# Single mutations in a minibinder against a MYND-type domain-containing protein

The target was a MYND-type domain-containing protein from Dikarya.

Target sequence: MTACASCAKEDVTLRCSACKHVSYCNAECQKKDWKSHKPICQLAQGKMPKFKETFVGADGHELLPDPDEWWKGLSETDSFIRLIDAYRLRVEDEYMFEGEAGGLYGGENPPVADFRRFLRLAEDRDAVPPWWNAQKRKECIQFSLTDKWANISYAVEKSDIREHYGNPFMPMNLREIGRKVHGYMPGEF

Starting binder sequence: MTIQHFKIFISLLEEKKRELEREISDMTSRGDYSFENDMKQDPLMYVNALLRESRKRKREKERAAQ

A model of the two together, with the target as the first chain:
């Protein structure tokens, strides 16, 4: 005996054809339930659910933003910080996992030329906010030389990032920005 | 989400957690500590966070139904 997931009517027989985990009186009840059912349906199909309503951080920003629109809802300063930290984590990952001595490990201190190269790749790959331009690139670079946290002269690890943002998923978010900028994750061709 | 939705969601999340733990264990047992192994920790943390929140919300709805 199965209750309708939308209205609780008993002995209903219409199942979600994609996942078969819930049943409904009719298509109208199924449509009404979709917002609640969607994360279940996605997970049952092997997808990680986007459960945005559950995971907004204390600062009001999504804990797991869309990597293609990572800037959405961020201030200009917060967007600069994300780009700087995506760069810093990528330098660290390549050093730690691939033995590549780039950025601050490559003998340039501060590694301005390397960071500028990262930003130009981001521009070429549409990985920057829509308000971005050459002046904002210059401002971002200047910010990266003077900020206490988002400074390209200092290494960063996953634990530092989690603590700073209060977001355990921030290293994953930053790595996805780096993937968009470079076109691959560390250790890929 | 109703109590029924949460019951189903939690069960599927628990299955996904076991799958991720098995994958990491398999990689570790063959000595694979690569970037790929490190990256799987993040989805596992996400699943654990979803479980914690889902169990919390389910309890809240159960109390409200009393």
């Amino acid at each position: 005996m199965t209750a309708c997931a939308s209205c609780a009517k008993e002995d209903v027989t219409l199942r979600c054809s994609a996942c078969k985990h819930v049943s409904y009186c009719n298509a109208e009840c199924q449509k009404k339930d979709w917002k609640s059912h969607k994360p279940i349906c996605q997970l049952a199909q092997g997808k990680m659910p986007k459960f945005k309503e559950t995971f907004v951080g204390a600062d009001g920003h999504e804990l797991l933003p869309d990597p293609d629109e990572w800037w959405k809802g961020l201030s200009e300063t917060d967007s600069f910080i994300r780009l700087i930290d995506a760069y810093r984590l990528r330098v660290e990952d390549e050093y730690m996992f691939e033995g590549e001595a780039g950025g601050l490990y490559g003998g340039e201190n501060p590694p301005v030329a390397d960071f500028r190269r990262f930003l130009r790749l981001a521009e070429d790959r549409d990985a920057v906010p829509p308000w971005w331009n050459a002046q904002k690139r210059k401002e971002c670079i200047q910010f990266s030389l003077t900020d206490k946290w988002a400074n390209i002269s200092y290494a960063v690890e996953k634990s530092d990032i989690r603590e700073h943002y209060g977001n355990p998923f921030m290293p994953m978010n930053l790595r996805e920005i780096g993937r968009k900028v470079h076109g691959y994750m560390p250790g890929e061709f | 989400m109703t109590i029924q939705h949460f019951k189903i969601f939690i069960s599927l999340l628990e299955e996904k957690k076991r799958e991720l733990e098995r994958e990491i264990s398999d990689m570790t047992s063959r000595g694979d500590y690569s970037f790929e192994n490190d990256m799987k920790q993040d989805p596992l943390m996400y699943v654990n966070a979803l479980l914690r929140e889902s169990r919390k919300r389910k309890r809240e709805k159960e109390r409200a139904a009393q």

All structures and binding outcomes described here came from computational prediction, and none was measured.

## Trial 1: Y33W

Next to the starting design, the Y33W variant was predicted to bind the target equally well. Binder Tyr33, in a loop, only grazed target Phe97, and the larger tryptophan reached no further. A hydrogen bond appeared between binder Asp42 and the backbone of target Met172, without evident benefit. The starting sequence remained the working design.

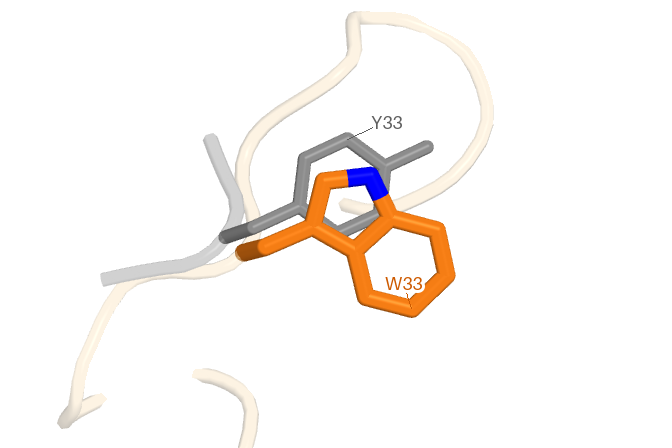
Y33W, with the old side chain in gray and the new in orange; target residues, blue in the close-ups, are too distant to be drawn here. These views use one predicted model apiece and draw its polar contacts as dashes; the discussion ignores those that don't recur across predictions.

## Trial 2: P43M

With P43M, the binder was expected to bind the target more readily. Pro43, in the binder's second helix, had made only glancing contact with target Met172, whereas methionine lay against both Met172 and Met48. Its flexible nonpolar side chain probably filled space that proline left open, and removing a proline may also have favored the helix. Binder Lys16 lost contact with target Leu43, and binder Met45 with target Arg162. P43M entered the working design.

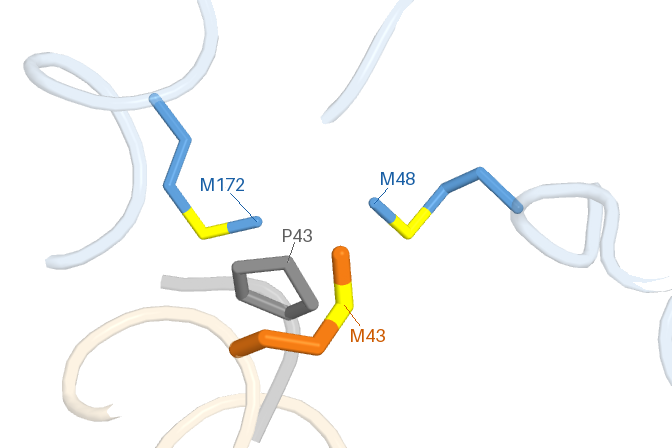
P43M with target Met48 and Met172.

## Trial 3: H5Q

In terms of predicted binding, H5Q was neither a gain nor a loss relative to the working design. His5, in the binder's first helix, hydrogen-bonded to target Asp33 and rested against Ser36 and Ile40. Glutamine gave up Ser36 but preserved the other interactions, suggesting that an amide could stand in for the imidazole ring. The mutation was not retained.

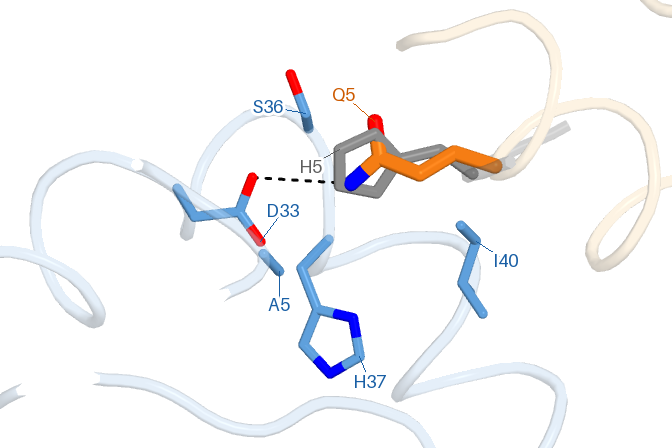
H5Q with target Asp33, Ser36 and Ile40.

## Trial 4: A49G

Compared with the working design, the A49G variant was predicted to bind less well. The methyl group of binder Ala49, in the second helix, had met the ring of target Phe169. Glycine lost that contact and merely brushed target Phe55. The likely costs were an uncovered aromatic surface and a more flexible helix, and alanine was kept.

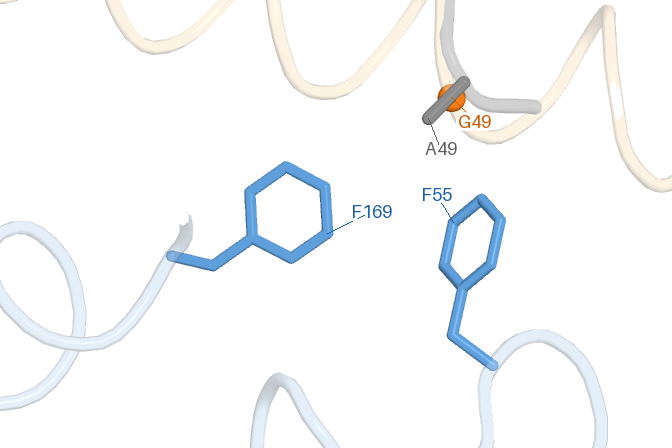
A49G with target Phe55 and Phe169.

## Trial 5: R57F

Carrying R57F, the binder was expected to bind as before. Arg57, farther along the binder's second helix, touched target Thr54 and formed a hydrogen bond with it. Phenylalanine instead settled against target Phe55 and Ala58. The new nonpolar contacts may have offset the lost hydrogen bond, or the position may simply have contributed little. The working design was unchanged.

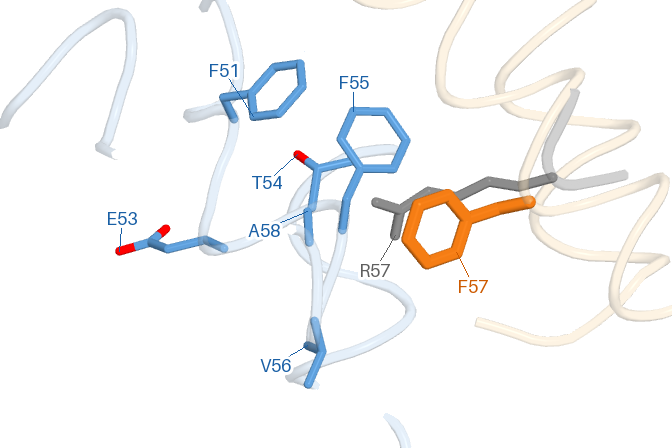
R57F with target Thr54, Phe55 and Ala58.

## Trial 6: D38Y

For predicted binding, D38Y was a large step backward from the working design. Binder Asp38, in the second helix, lay against target Phe97 and formed salt bridges with Lys158 and Arg175. Tyrosine still touched Phe97 and Lys158 and hydrogen-bonded to Arg175, but the salt bridges were gone. Nearby, binder Phe35 lost contact with target Arg175 and Met185, and binder Asp42 with target Met172. The ring was probably too bulky for this polar site, and the mutation was discarded.

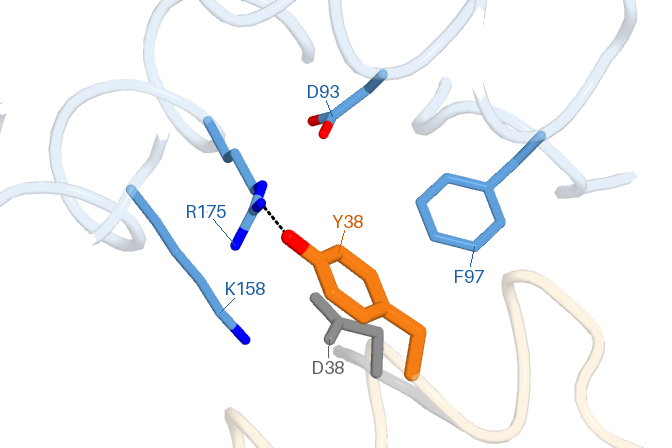
D38Y with target Asp93, Phe97, Lys158 and Arg175.

## Trial 7: D38I

Set beside the working design, the D38I variant was predicted to bind far worse. Isoleucine maintained the binder's contact with target Phe97 but offered no polar group to Lys158 or Arg175, and binder Asp42 again lost target Met172. Leaving these basic side chains facing a hydrocarbon was presumably costly, and contact with Phe97 did not appear to compensate. Asp38 stayed.

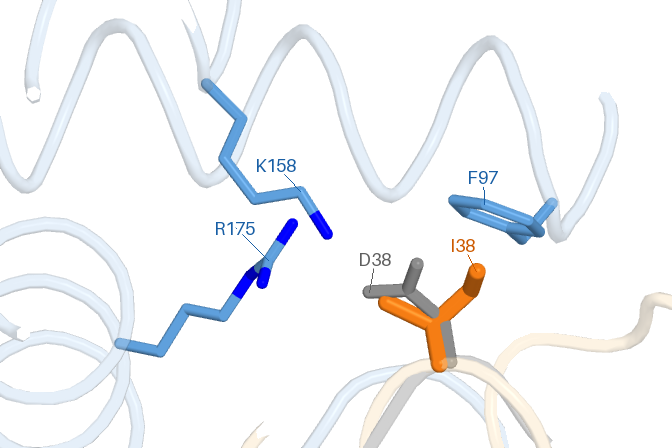
D38I with target Phe97, Lys158 and Arg175.

## Trial 8: R57K

The R57K mutation left the binder's expected affinity about where it had been. Lysine conserved the positive charge but lost the arginine's hydrogen bond to target Thr54, coming only into faint contact with that residue and target Glu53. Since nothing substantial replaced it, the hydrogen bond seemed dispensable. The mutation was not carried forward.

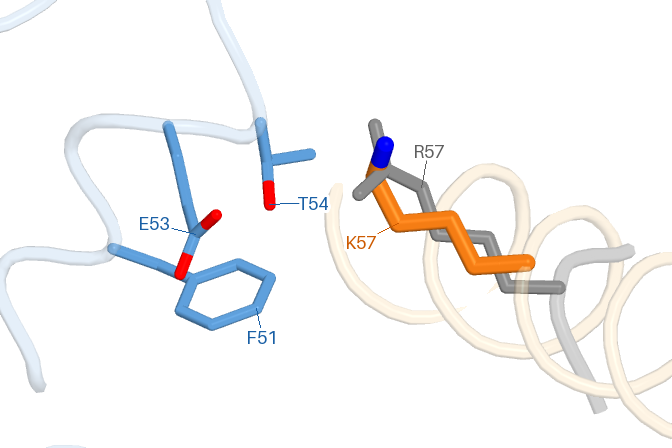
R57K with target Phe51, Glu53 and Thr54.

## Trial 9: R57I

In predicted binding, R57I neither improved on the working design nor fell behind it. Isoleucine exchanged the binder's interactions with target Thr54 for a nonpolar contact with target Phe51. Aromatic, basic and aliphatic replacements had now fared alike, which suggested a peripheral position with little chemical preference. Arg57 was left in place.

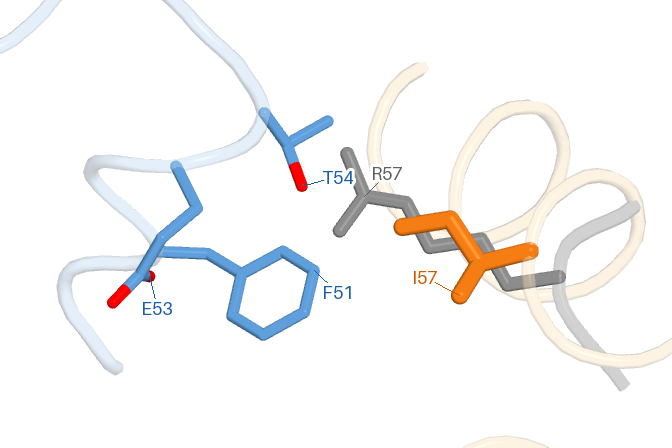
R57I with target Phe51, Glu53 and Thr54.

## Trial 10: D42W

Relative to the working design, the D42W variant was predicted to bind worse. Binder Asp42, a helical turn beyond Asp38, formed salt bridges with target Lys158, Arg162 and Arg175 and touched Met172. Tryptophan spread across target Lys158, Arg162, Pro168 and Pro171, while binder Met39 lost contact with target Met185. The broad indole surface was apparently a poor exchange for a compact carboxylate within a cluster of positive charges, and aspartate was kept.

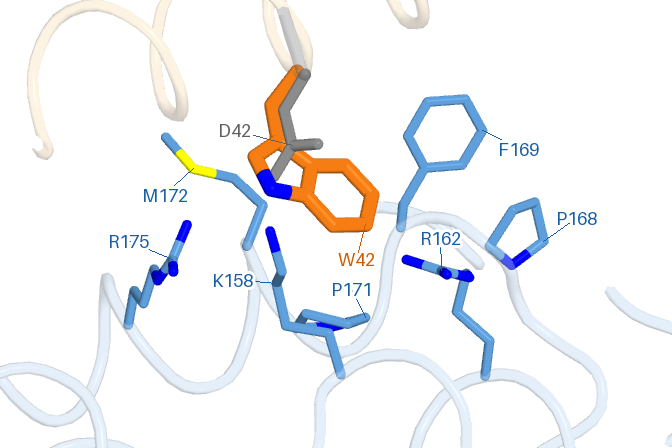
D42W with target Lys158, Arg162, Pro168, Pro171, Met172 and Arg175.

## Trial 11: D38N

With D38N, the binder was expected to engage the target as readily as before. Asparagine stayed against target Phe97 and replaced the salt bridges to Lys158 and Arg175 with hydrogen bonds. Read alongside D38Y and D38I, this implied that binder position 38 needed a small polar group able to engage both basic residues, with a formal charge being optional. The neighboring binder Asp42 may have supplied enough negative charge. The working design retained Asp38.

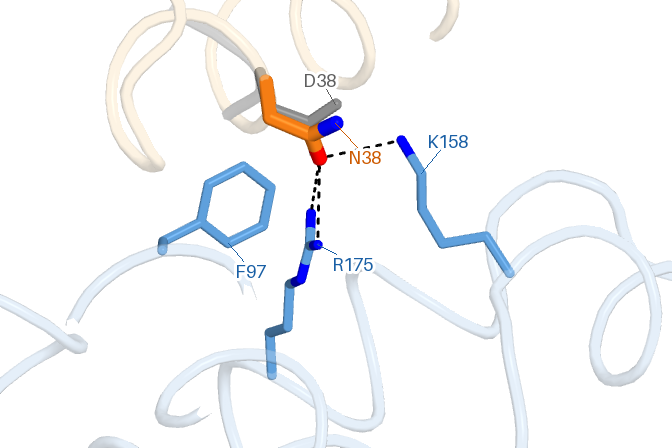
D38N with target Phe97, Lys158 and Arg175.

## Trial 12: F9S

As far as predicted binding was concerned, F9S was level with the working design. Phe9, in the binder's first helix, covered target Pro39, Ile40, Leu43 and Pro49. Serine reached only Ile40, and binder Met1 also lost contact with target Phe51. The contacts did not explain why so much nonpolar surface could be given up without a clear penalty. The mutation was not adopted.

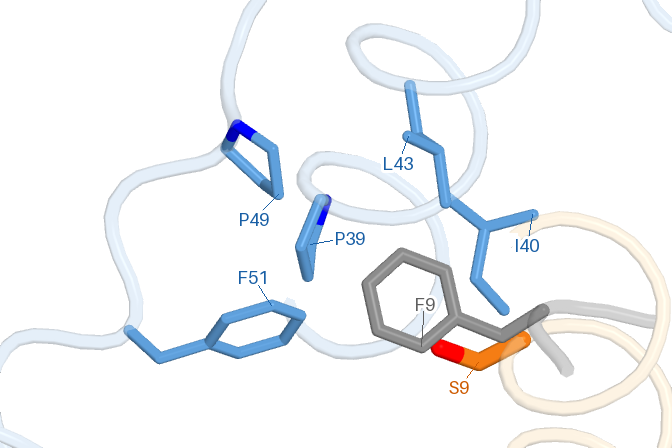
F9S with target Pro39, Ile40, Leu43, Pro49 and Phe51.

## Trial 13: F6L

The F6L variant and the working design were predicted to bind about equally well. Binder Phe6, also in the first helix, only skimmed target Phe51, and leucine made no consistent contact with the target. There had probably been little interaction to lose, and the working design stood.

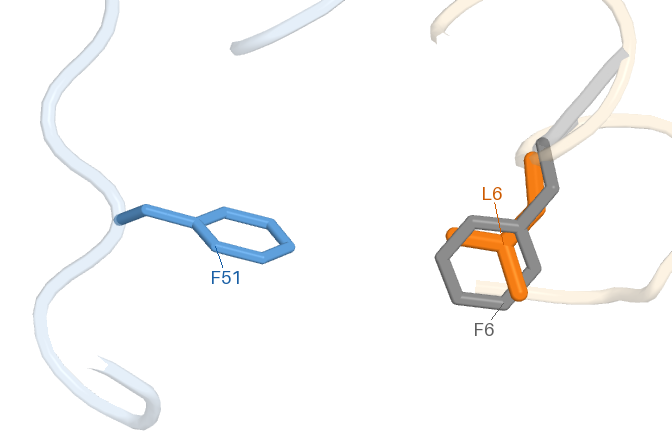
F6L with target Phe51.

## Trial 14: A49F

Bearing A49F, the binder was expected to bind more readily. Where alanine had reached only target Phe169, phenylalanine contacted Phe55, Leu63 and Phe169. Farther along the helix, binder Glu53 and Arg57 lost contact with target Thr54, and Arg57 turned to target Phe55 and a salt bridge with target Glu53. Together with A49G, the result suggested a hydrophobic recess that alanine had only partly filled. A49F joined P43M in the working design.

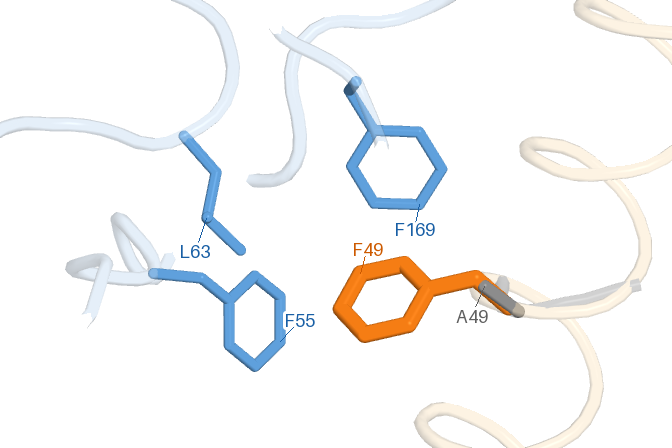
A49F with target Phe55, Leu63 and Phe169.

## Trial 15: H5Q

Repeated in the presence of A49F, H5Q again brought neither a gain nor a loss in predicted binding. Glutamine kept the hydrogen bond to target Asp33 and the contact with Ile40, but not that with Ser36. Binder Met1 shifted from target Ser36 to Pro39, and binder Ile8 lost target Ile40. These adjustments seemed to matter little, and His5 was kept.

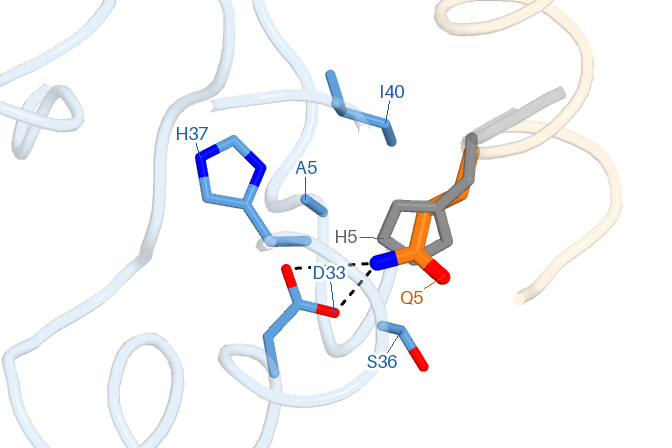
H5Q with target Asp33, Ser36 and Ile40.

## Trial 16: F9Y

Next to the working design, the F9Y variant was predicted to bind better. Tyrosine retained the binder's ring contacts with target Pro39, Ile40, Leu43 and Phe51 and added a hydrogen bond to the backbone of target Lys50. It no longer touched target Pro49, which binder Met43 and Tyr46 now lay against. Because shrinking this residue to serine had changed little, the gain probably came from a hydroxyl held far enough out to reach the target backbone, more than from ring contacts alone. F9Y was carried forward.

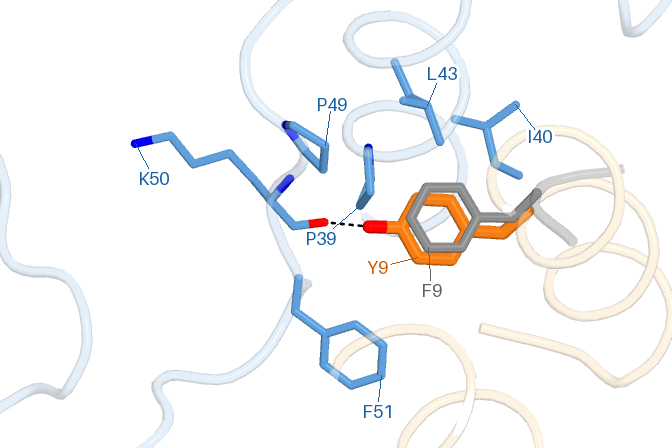
F9Y with target Pro39, Ile40, Leu43, Pro49, Lys50 and Phe51.

## The resulting design

The best design overall was F9Y/P43M/A49F. It was predicted to bind far better than the starting design, and its interface was modelled with confidence.

Final binder sequence: MTIQHFKIYISLLEEKKRELEREISDMTSRGDYSFENDMKQDMLMYVNFLLRESRKRKREKERAAQ

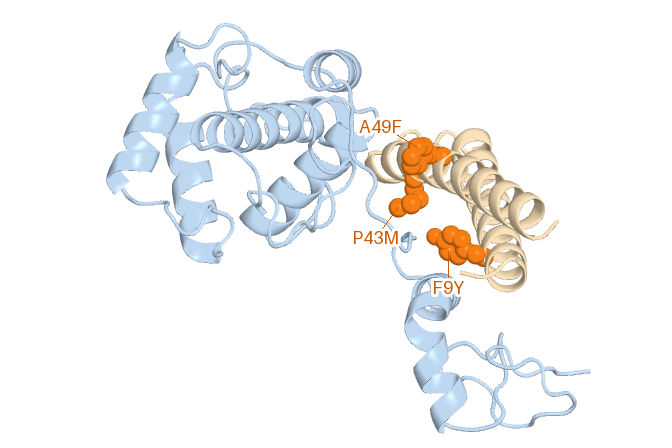
The final complex, with the target in pale blue, the binder in pale orange and the side chains that differ from the start as orange spheres.

## What the target wants from a binder

Along the second helix, the predictions favored compact polar residues opposite the target's basic cluster of Lys158, Arg162 and Arg175. Aspartate or asparagine suited binder position 38, and aspartate suited position 42. Beside this cluster, they favored sizeable hydrophobic side chains: methionine at binder position 43, finally lying against target Met48 and Pro49, and phenylalanine at position 49, against target Phe55 and Phe169. Binder Phe35, Tyr46 and Leu50 also made extensive nonpolar contacts, although their importance was not tested by mutation.

In the first helix, the predictions favored tyrosine at binder position 9, whose ring lay over target Pro39, Ile40 and Leu43 while its hydroxyl reached the Lys50 backbone. Histidine and glutamine served equally at binder position 5 as partners for target Asp33. The substitutions tried at binder positions 6, 33 and 57 made little difference.

The changes to avoid, according to the predictions, were tyrosine or isoleucine at binder position 38, tryptophan at 42 and glycine at 49. Added bulk was favored where it met the target's nonpolar surface, and disfavored where it displaced a small polar partner of the basic cluster.